Side-chain edits in an antibody against the anti-sigma F factor antagonist

The starting design is an antibody Fv modelled against a mostly helical face of its target, the anti-sigma F factor antagonist from Eubacteriales.

Target sequence: MKFELARSGNLLIVQVAGELDHHFADEIRMRIDAEIMKPPVRNILFDFNRLSFMDSSGIGMIMGRYKKIKALGGKAWIICNNPNATRILEMSGVFKFIEKCRDVHDAV

Starting design: VH: EVQLVQSGAEVKKPGSSVKVSCKASGYTFTSYWMHWVRQAPGQGLEWIGEIYPGYGVTNYNQKFKDRATLTVDKSTSTAYMELSSLRSEDTAVYYCAREKFTDDGEQLFDIWGQGTLVTVSS VL: DIQMTQSPSSVSASVGDRVTITCKASQGILIFVAWYQQKPGKSPKLLIYAANNRMSGVPSRFSDSGSGTDFTLTISSLQPEDFATYFCQQILGPSSTFGGGTKVEIK

Computed backbone of the complex, before any changes:
């Protein structure tokens, strides 16, 4: 599993490849939380196009960061154009709470 | 000691408003979501809404969004819930509840106020 | 909103009995359920959440199970102090929804 963080104005972009599980959840939480504390981050976008697996620890990581962004009055998005990754996310229920979008330009 | 202490019972007439207070102590008030939940006599729990005191961000149950207003006073560590256009079916015990901090944001209510009975009758 | 349907609405049981309370979510919520105990005239008390995360001081006779849509709270050997109403809650958010409650009566 690898992940990268990038910023575009007030948007924090989190790209995840591979398996999002308990092995990496603590590191991802820590690094995203550090970026959320830096102005002007207000919104978050998860890019899961290369996601291959996710469990309840991964869902917890996503929801915890969504909650932090929500406390700032911001929004969260998921980009997922990969059918396998889309199935994992749909089975997890995250799309009930976090908006799906096609690319970063839809996240405003 | 972490505590939530609510204002006393109220008797209201239909059409009026009620404002219930919830004073927090023993923790950093601005860093935890505060929720409001009601329980009509003999009934289950019904979520009204939430507020994040640090930034004043609110979210409401759709059923209540036109009548409920959640506010805070950070200087006194006090949360308020105001419900307008009261009807007899609003008779209930109203609770404030603190959301437990977790890294994963589960909506767990670990500390509850003692409850405030609001009775709506003519 | 995610609806939580709880059953039974009440149960009468003897001390020592195994009591099972079920809760069904209207859509998948993985393991994200919590259970509360409420005694007459008191505020609800968080017992257990997300697959056997018991709160401090909660006896080991309380356990939960389930994933997806079907969830169960079990009291393995009912004690006199367990007389109460129990509620499930979906804890995934963003709105909070509770089951209708189950009153456990000791007879």
């Amino acid at each position: 599993m690898k992940f990268e963080l990038a910023r575009s104005g007030n948007l924090l972009i989190v790209q995840v490849a591979g398996e999002l599980d308990h092995h990496f959840a603590d590191e991802i939480r820590m690094r995203i939380d550090a970026e959320i504390m830096k102005p002007p981050v207000r919104n978050i976008l998860f890019d899961f196009n290369r996601l291959s697996f996710m469990d309840s620890s991964g869902i917890g990581m996503i929801m915890g960061r969504y909650k932090k962004i929500k406390a700032l009055g911001g929004k969260a998005w998921i980009i997922c154009n990969n059918p396998n990754a889309t199935r994992i996310l749909e089975m997890s229920g995250v799309f009930k709470f976090i908006e799906k979008c096609r690319d970063v330009h839809d996240a405003v | 000691e972490v505590q939530l202490v609510q204002s006393g019972a109220e008797v209201k007439k239909p059409g009026s408003s009620v404002k219930v207070s919830c004073k927090a102590s023993g923790y950093t008030f601005t860093s935890y979501w505060m929720h409001w939940v009601r329980q009509a006599p003999g009934q289950g729990l019904e979520w009204i809404g939430e507020i994040y005191p640090g930034y004043g961000v609110t979210n409401y149950n759709q059923k209540f969004k036109d009548r409920a207003t959640l506010t805070v006073d950070k200087s006194t560590s006090t949360a308020y819930m105001e419900l307008s256009s009261l009807r007899s079916e609003d008779t209930a015990v109203y609770y404030c509840a603190r959301e437990k901090f977790t890294d994963d944001g589960e909506q767990l209510f670990d500390i509850w106020g003692q409850g405030t009975l609001v009775t709506v009758s003519s | 909103d995610i609806q939580m349907t709880q059953s039974p609405s009440s149960v009468s049981a003897s001390v020592g009995d195994r009591v099972t309370i079920t809760c069904k979510a209207s859509q998948g919520i993985l393991i994200f359920v919590a259970w509360y105990q409420q005694k007459p005239g008191k505020s609800p008390k968080l017992l257990i959440y997300a697959a056997n995360n018991r709160m401090s001081g909660v006896p080991s006779r309380f356990s939960d199970s389930g994933s997806g849509t079907d969830f169960t709270l079990t009291i393995s050997s009912l004690q006199p102090e367990d007389f109460a109403t129990y509620f499930c809650q979906q804890i995934l958010g963003p709105s909070s929804t509770f089951g209708g409650g189950t009153k456990v009566e000791i007879k």

Numbering runs sequentially along each chain. Heavy Trp33, Tyr52 and Tyr55 cover the target helix from Lys67 to Leu72, while heavy Glu50, Glu99 and Asp104 form salt bridges with target Lys70, Lys67 and Arg29, respectively. The light chain rests on a hydrophobic patch that includes target Ile59, Met63 and Phe97.

All structures, and all gains or losses in binding, are computed rather than measured. Each design is compared with the best one so far, called the parent.

Problem. Heavy Tyr52 in CDR-H2 rests against target Ala71. Up, down or flat: how does heavy Y52G affect predicted binding?

Solution. Down, sharply. The design has no reliable pose, and the parent stays. Glycine removes the ring and loosens the backbone, which probably costs both packing and loop shape.

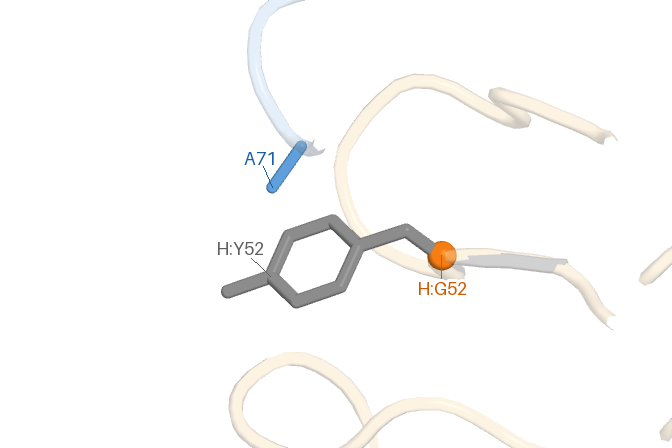
Heavy Y52G is overlaid on the parent's pose near target Ala71, with the old side chain gray, the new residue orange and the target blue. Each close-up shows one of several predicted models, with close polar atoms joined by dashes; the text goes by what most predictions agree on, which may be fewer bonds.

Problem. Heavy Tyr55, also in CDR-H2, leans on target Leu72. Does heavy Y55F improve predicted recognition of the target?

Solution. No, predicted recognition worsens greatly, and the antibody's placement becomes uncertain. Phenylalanine lacks only the hydroxyl, which suggests that a polar group matters here, although the parent shows no hydrogen bond from it to the target.

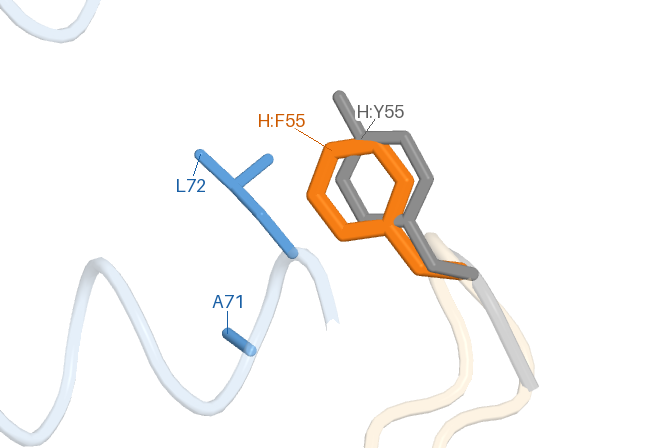
Heavy Y55F is overlaid on the parent's pose beside target Ala71 and Leu72.

Problem. Heavy Val57 in CDR-H2 grazes target Lys70, Ala71 and Gly73. Is heavy V57L likely to make the binder stickier?

Solution. No, it is predicted to be far less sticky. No dependable pose emerges. Leucine may be too long for this spot, or the loop may rely on valine's branching close to the backbone.

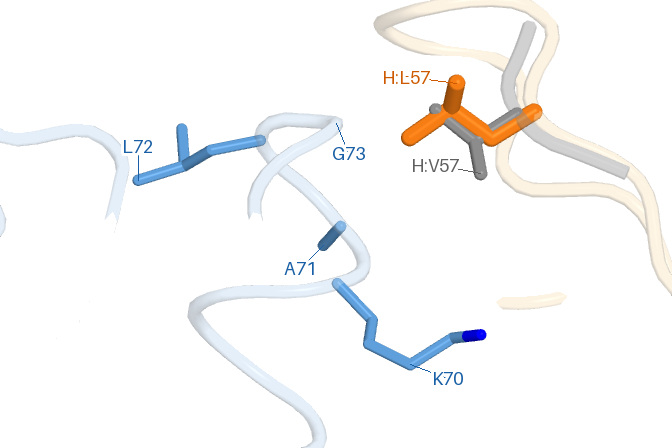
Heavy V57L is shown with target Lys70, Ala71, Leu72 and Gly73.

Problem. Heavy Asp104 in CDR-H3 forms a salt bridge with target Arg29, lies against target Gly60 and shares a backbone hydrogen bond with target Gly64. Could you say whether heavy D104T tends to improve or spoil predicted binding?

Solution. It tends to spoil it badly, leaving the modelled complex unsettled. Threonine cannot offer the arginine a negative charge, and its branch may fit poorly so near the helix.

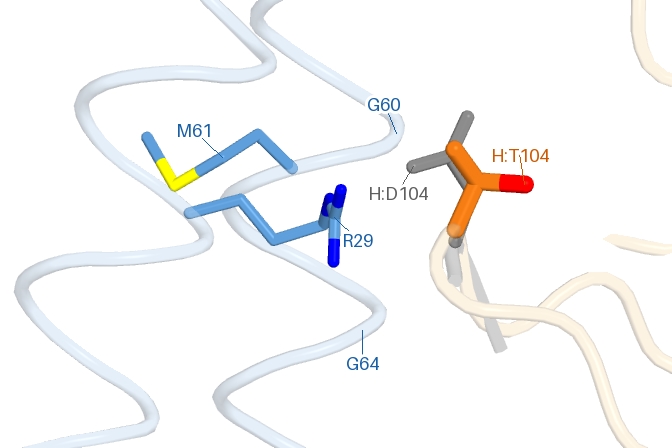
Heavy D104T is shown with target Arg29, Gly60, Met61 and Gly64.

Problem. Heavy Gly105 in CDR-H3 brushes target Gly64 and Lys67. Does heavy G105A send predicted binding up, send it down or leave it flat?

Solution. Down, by a wide margin, with no trustworthy pose. The loop may need a backbone turn that favors glycine, or it may lack room for even a methyl group.

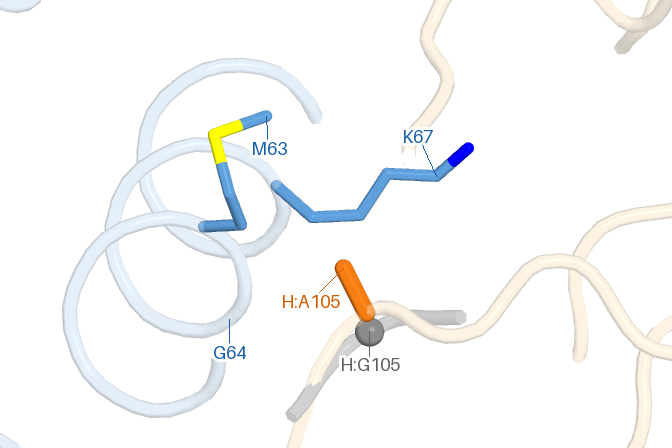
Heavy G105A appears beside target Met63, Gly64 and Lys67.

Problem. Light Ser95 in CDR-L3 has no lasting contact with the target. Does light S95E confer better predicted recognition?

Solution. Yes, predicted recognition improves, and this design becomes the parent. Light Glu95 makes no persistent contact either, though heavy Gln107 gains a hydrogen bond to target Lys67. A negative charge may suit this lysine-rich face, but the contacts give no direct explanation.

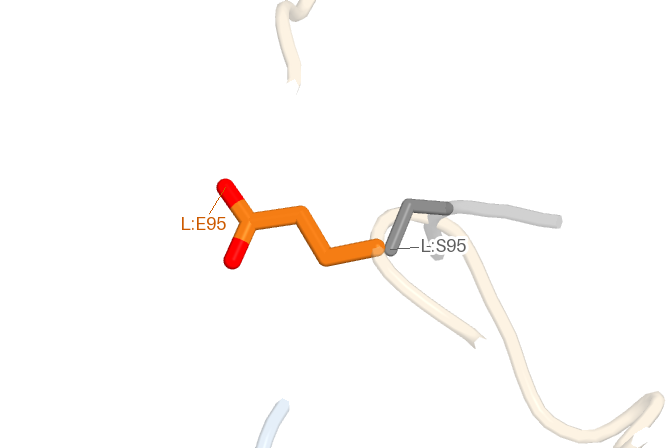
Light S95E is shown with no target residue near enough to draw.

Problem. Light Phe32 in CDR-L1 presses against target Ile59. Is light F32L expected to make the binder stickier?

Solution. No, it is expected to be much less sticky, and its position on the target is unresolved. Leucine is still hydrophobic, so the size or flatness of the ring probably matters.

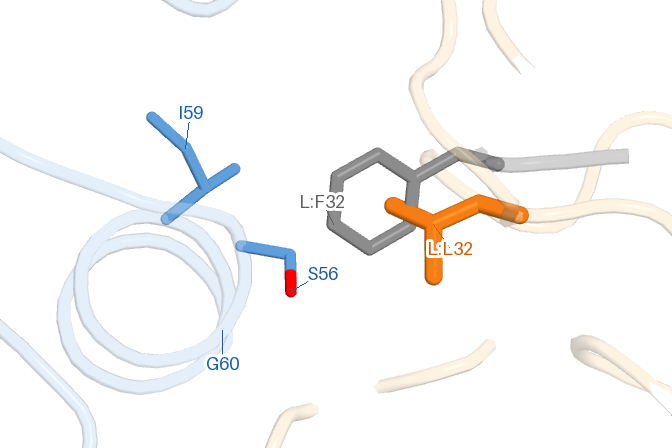
Light F32L appears with target Ser56, Ile59 and Gly60.

Problem. Heavy Asn59 in CDR-H2 skims target Lys70, and heavy Asp103 in CDR-H3 hydrogen-bonds through its backbone to target Arg65. Do heavy N59Y and heavy D103Y together tend to improve or spoil predicted binding?

Solution. They tend to spoil it severely, and no convincing pose is predicted. Added bulk or lost negative charge could be responsible, but neither edit can be blamed individually.

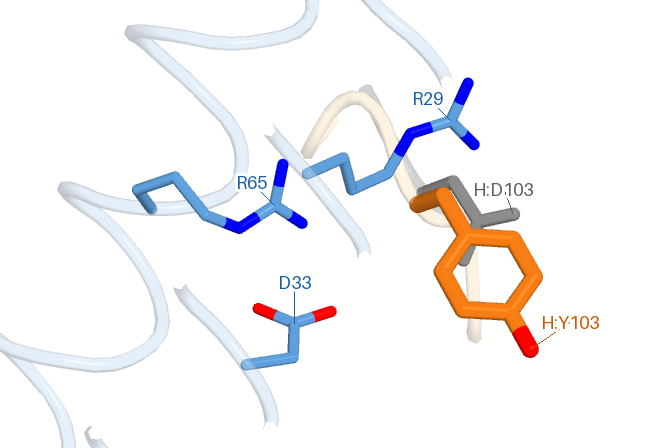
Heavy D103Y is shown with target Arg29, Asp33 and Arg65.

Problem. In the parent carrying light Glu95, heavy Asp104 still pairs with target Arg29 and lies against target Gly60. Up, down or flat: how does heavy D104T affect predicted binding here?

Solution. Far down again, with no reliable placement. The same result in both backgrounds supports the idea that this salt bridge anchors CDR-H3.

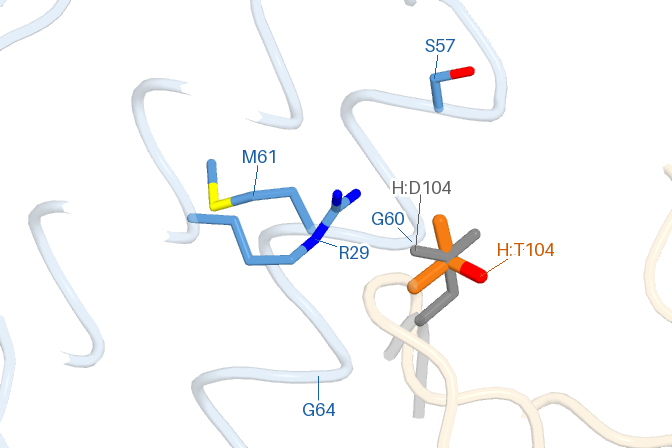
Heavy D104T appears among target Arg29, Ser57, Gly60, Met61 and Gly64.

Problem. Light Leu30 in CDR-L1 sits against target Ile59 and Ser92. Does light L30F improve modelled recognition?

Solution. Yes, modelled recognition improves, and the edit is kept. Light Phe30 retains those contacts and extends to target Asp55 and Ser56. Elsewhere, heavy Glu50 gains a salt bridge with target Lys67, and light Pro94 meets target Tyr66. The broader ring probably covers this surface more fully.

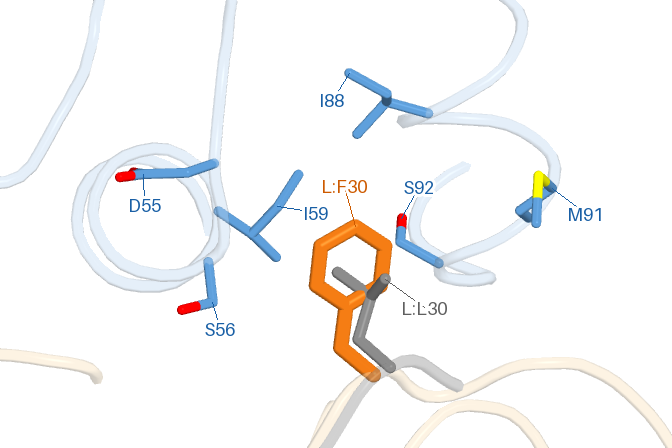
Light L30F is shown with target Asp55, Ser56, Ile59, Ile88, Met91 and Ser92.

Problem. Heavy Tyr55 leans on target Leu72, while light Gly93 in CDR-L3 only just reaches target Met63 and Phe97. Are heavy Y55T and light G93L together likely to make the binder stickier?

Solution. Yes, it is predicted to be stickier, and both edits carry forward. Heavy Thr55 hydrogen-bonds to the backbone of target Ala71, and light Leu93 settles against target Gly93 and Phe97. Light Asp1 gains a salt bridge with target Lys96, and light Gln27 gains hydrogen bonds to the backbone of target Met91 and Ser92. Meanwhile, heavy Val57 loses its contact with target Gly73, heavy Gln107 with target Lys67, and light Ile2 with target Lys96. A well-placed hydroxyl and fuller hydrophobic packing could each help, but their effects cannot be separated.

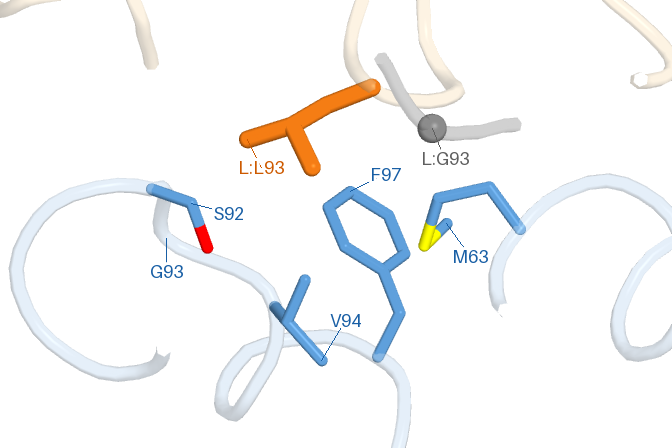
Light G93L is shown with target Met63, Ser92, Gly93, Val94 and Phe97.

Problem. Light Ile31 in CDR-L1 touches target Ser56 in the starting design but has no stable target contact in the parent. Could you say whether light I31H tends to improve or spoil predicted binding?

Solution. It tends to improve it, and this design becomes the parent. Light His31 has no stable contact either, and light Phe30 loses its packing against target Ser92, so the contacts do not explain the predicted gain. A more polar residue may simply suit this position.

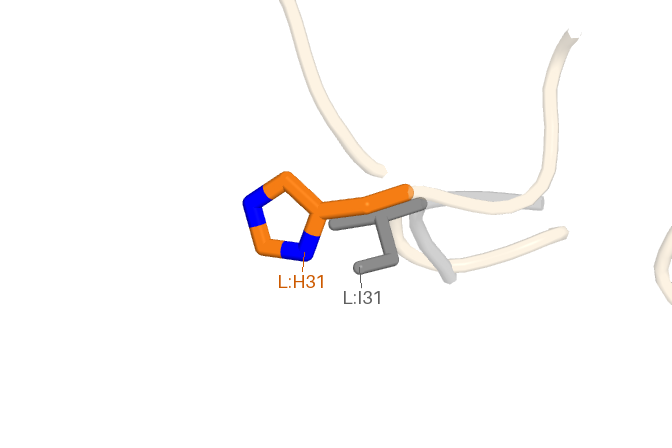
Light I31H is shown without target residues, since none lies close enough.

Problem. Light Pro94 in CDR-L3 nestles against target Met63 and Phe97. Up, down or flat: what does light P94F do to computed binding?

Solution. Down, so proline stays. Light Phe94 keeps those contacts and adds target Tyr66 and Lys67, but heavy Asp104 loses a salt bridge that it makes with target Arg65 in the parent. Proline may hold the loop in a shape worth more than the extra packing.

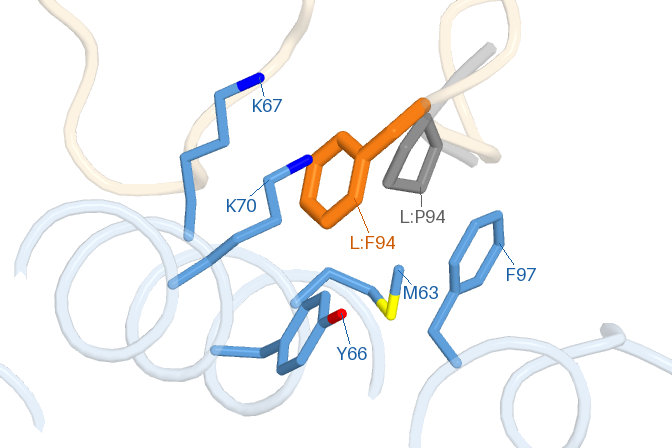
Light P94F appears with target Met63, Tyr66, Lys67, Lys70 and Phe97.

Problem. The backbone of heavy Asp103 bonds to target Arg65, and light Glu95 by now forms a salt bridge with target Lys96 and touches target Phe97. Do heavy D103W and light E95W together improve predicted recognition?

Solution. No, predicted recognition worsens greatly. Heavy Trp103 keeps the backbone bond, spreads over target Asp26, Arg29 and Met30, and hydrogen-bonds to target Asp33. Light Trp95 lies against target Lys96 and Phe97 without the salt bridge. Losing acidic groups beside a basic surface may outweigh the added contact, though neither edit is tested alone.

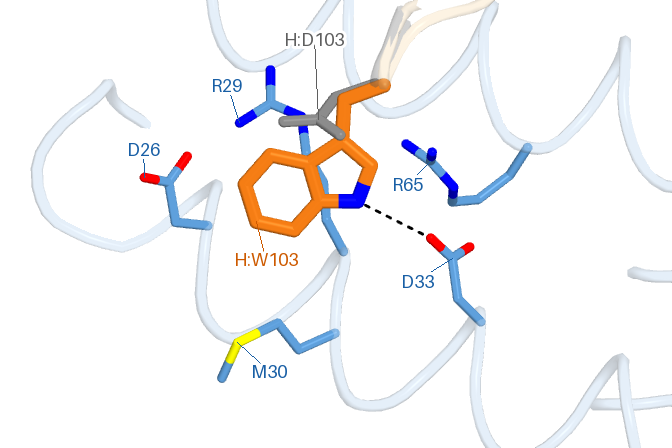
Heavy D103W is shown with target Asp26, Arg29, Met30, Asp33 and Arg65.

Problem. Heavy Thr55 hydrogen-bonds to the backbone of target Ala71. Is heavy T55W likely to make the binder stickier?

Solution. No, it is predicted to be far less sticky. Heavy Trp55 trades that bond for packing against target Leu72, and heavy Asp104 loses its salt bridge with target Arg65. Both phenylalanine and tryptophan fare worse than the hydroxyl-bearing residues they replace here, suggesting that a ring alone is not enough.

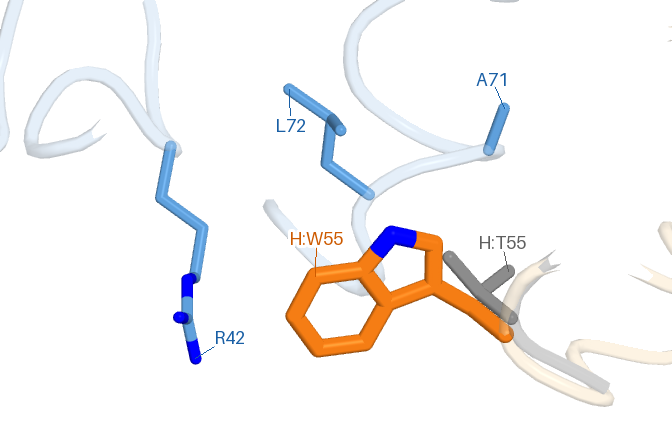
Heavy T55W appears with target Arg42, Ala71 and Leu72.

The best design overall carries heavy Y55T with light L30F, I31H, G93L and S95E. It is predicted to bind far better than the starting design, and its interface is modelled with confidence.

Final design: VH: EVQLVQSGAEVKKPGSSVKVSCKASGYTFTSYWMHWVRQAPGQGLEWIGEIYPGTGVTNYNQKFKDRATLTVDKSTSTAYMELSSLRSEDTAVYYCAREKFTDDGEQLFDIWGQGTLVTVSS VL: DIQMTQSPSSVSASVGDRVTITCKASQGIFHFVAWYQQKPGKSPKLLIYAANNRMSGVPSRFSDSGSGTDFTLTISSLQPEDFATYFCQQILLPESTFGGGTKVEIK

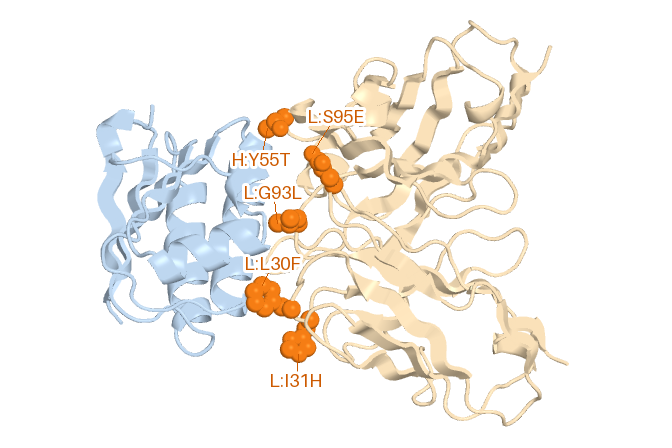
The whole final complex shows the target in pale blue, the binder in pale orange and the side chains that differ from the start as orange spheres.

The predictions favor a binder that meets this target's basic residues with acidic ones: heavy Glu50 and Glu99 at target Lys67, heavy Asp104 at target Arg29 and Arg65, and light Asp1 and Glu95 at target Lys96. Around target Lys70 and Ala71, they favor aromatic heavy Trp33 and Tyr52, compact heavy Val57 and, apparently, a hydroxyl at heavy position 55. On the hydrophobic patch, they favor the rings of light Phe30 and Phe32 near target Ile59, with light Leu93 and Pro94 against target Phe97, though the leucine is only tested alongside another edit. Histidine is preferred to isoleucine at light position 31, for unclear reasons.

The predictions argue against removing the charge of heavy Asp104, enlarging heavy Gly105 or stripping the ring from heavy Tyr52. They also disfavor phenylalanine or tryptophan at heavy position 55, phenylalanine at light position 94, and the paired aromatic edits that replace heavy Asp103 or light Glu95. On this surface, touching more of the target does not appear to pay when it costs a salt bridge.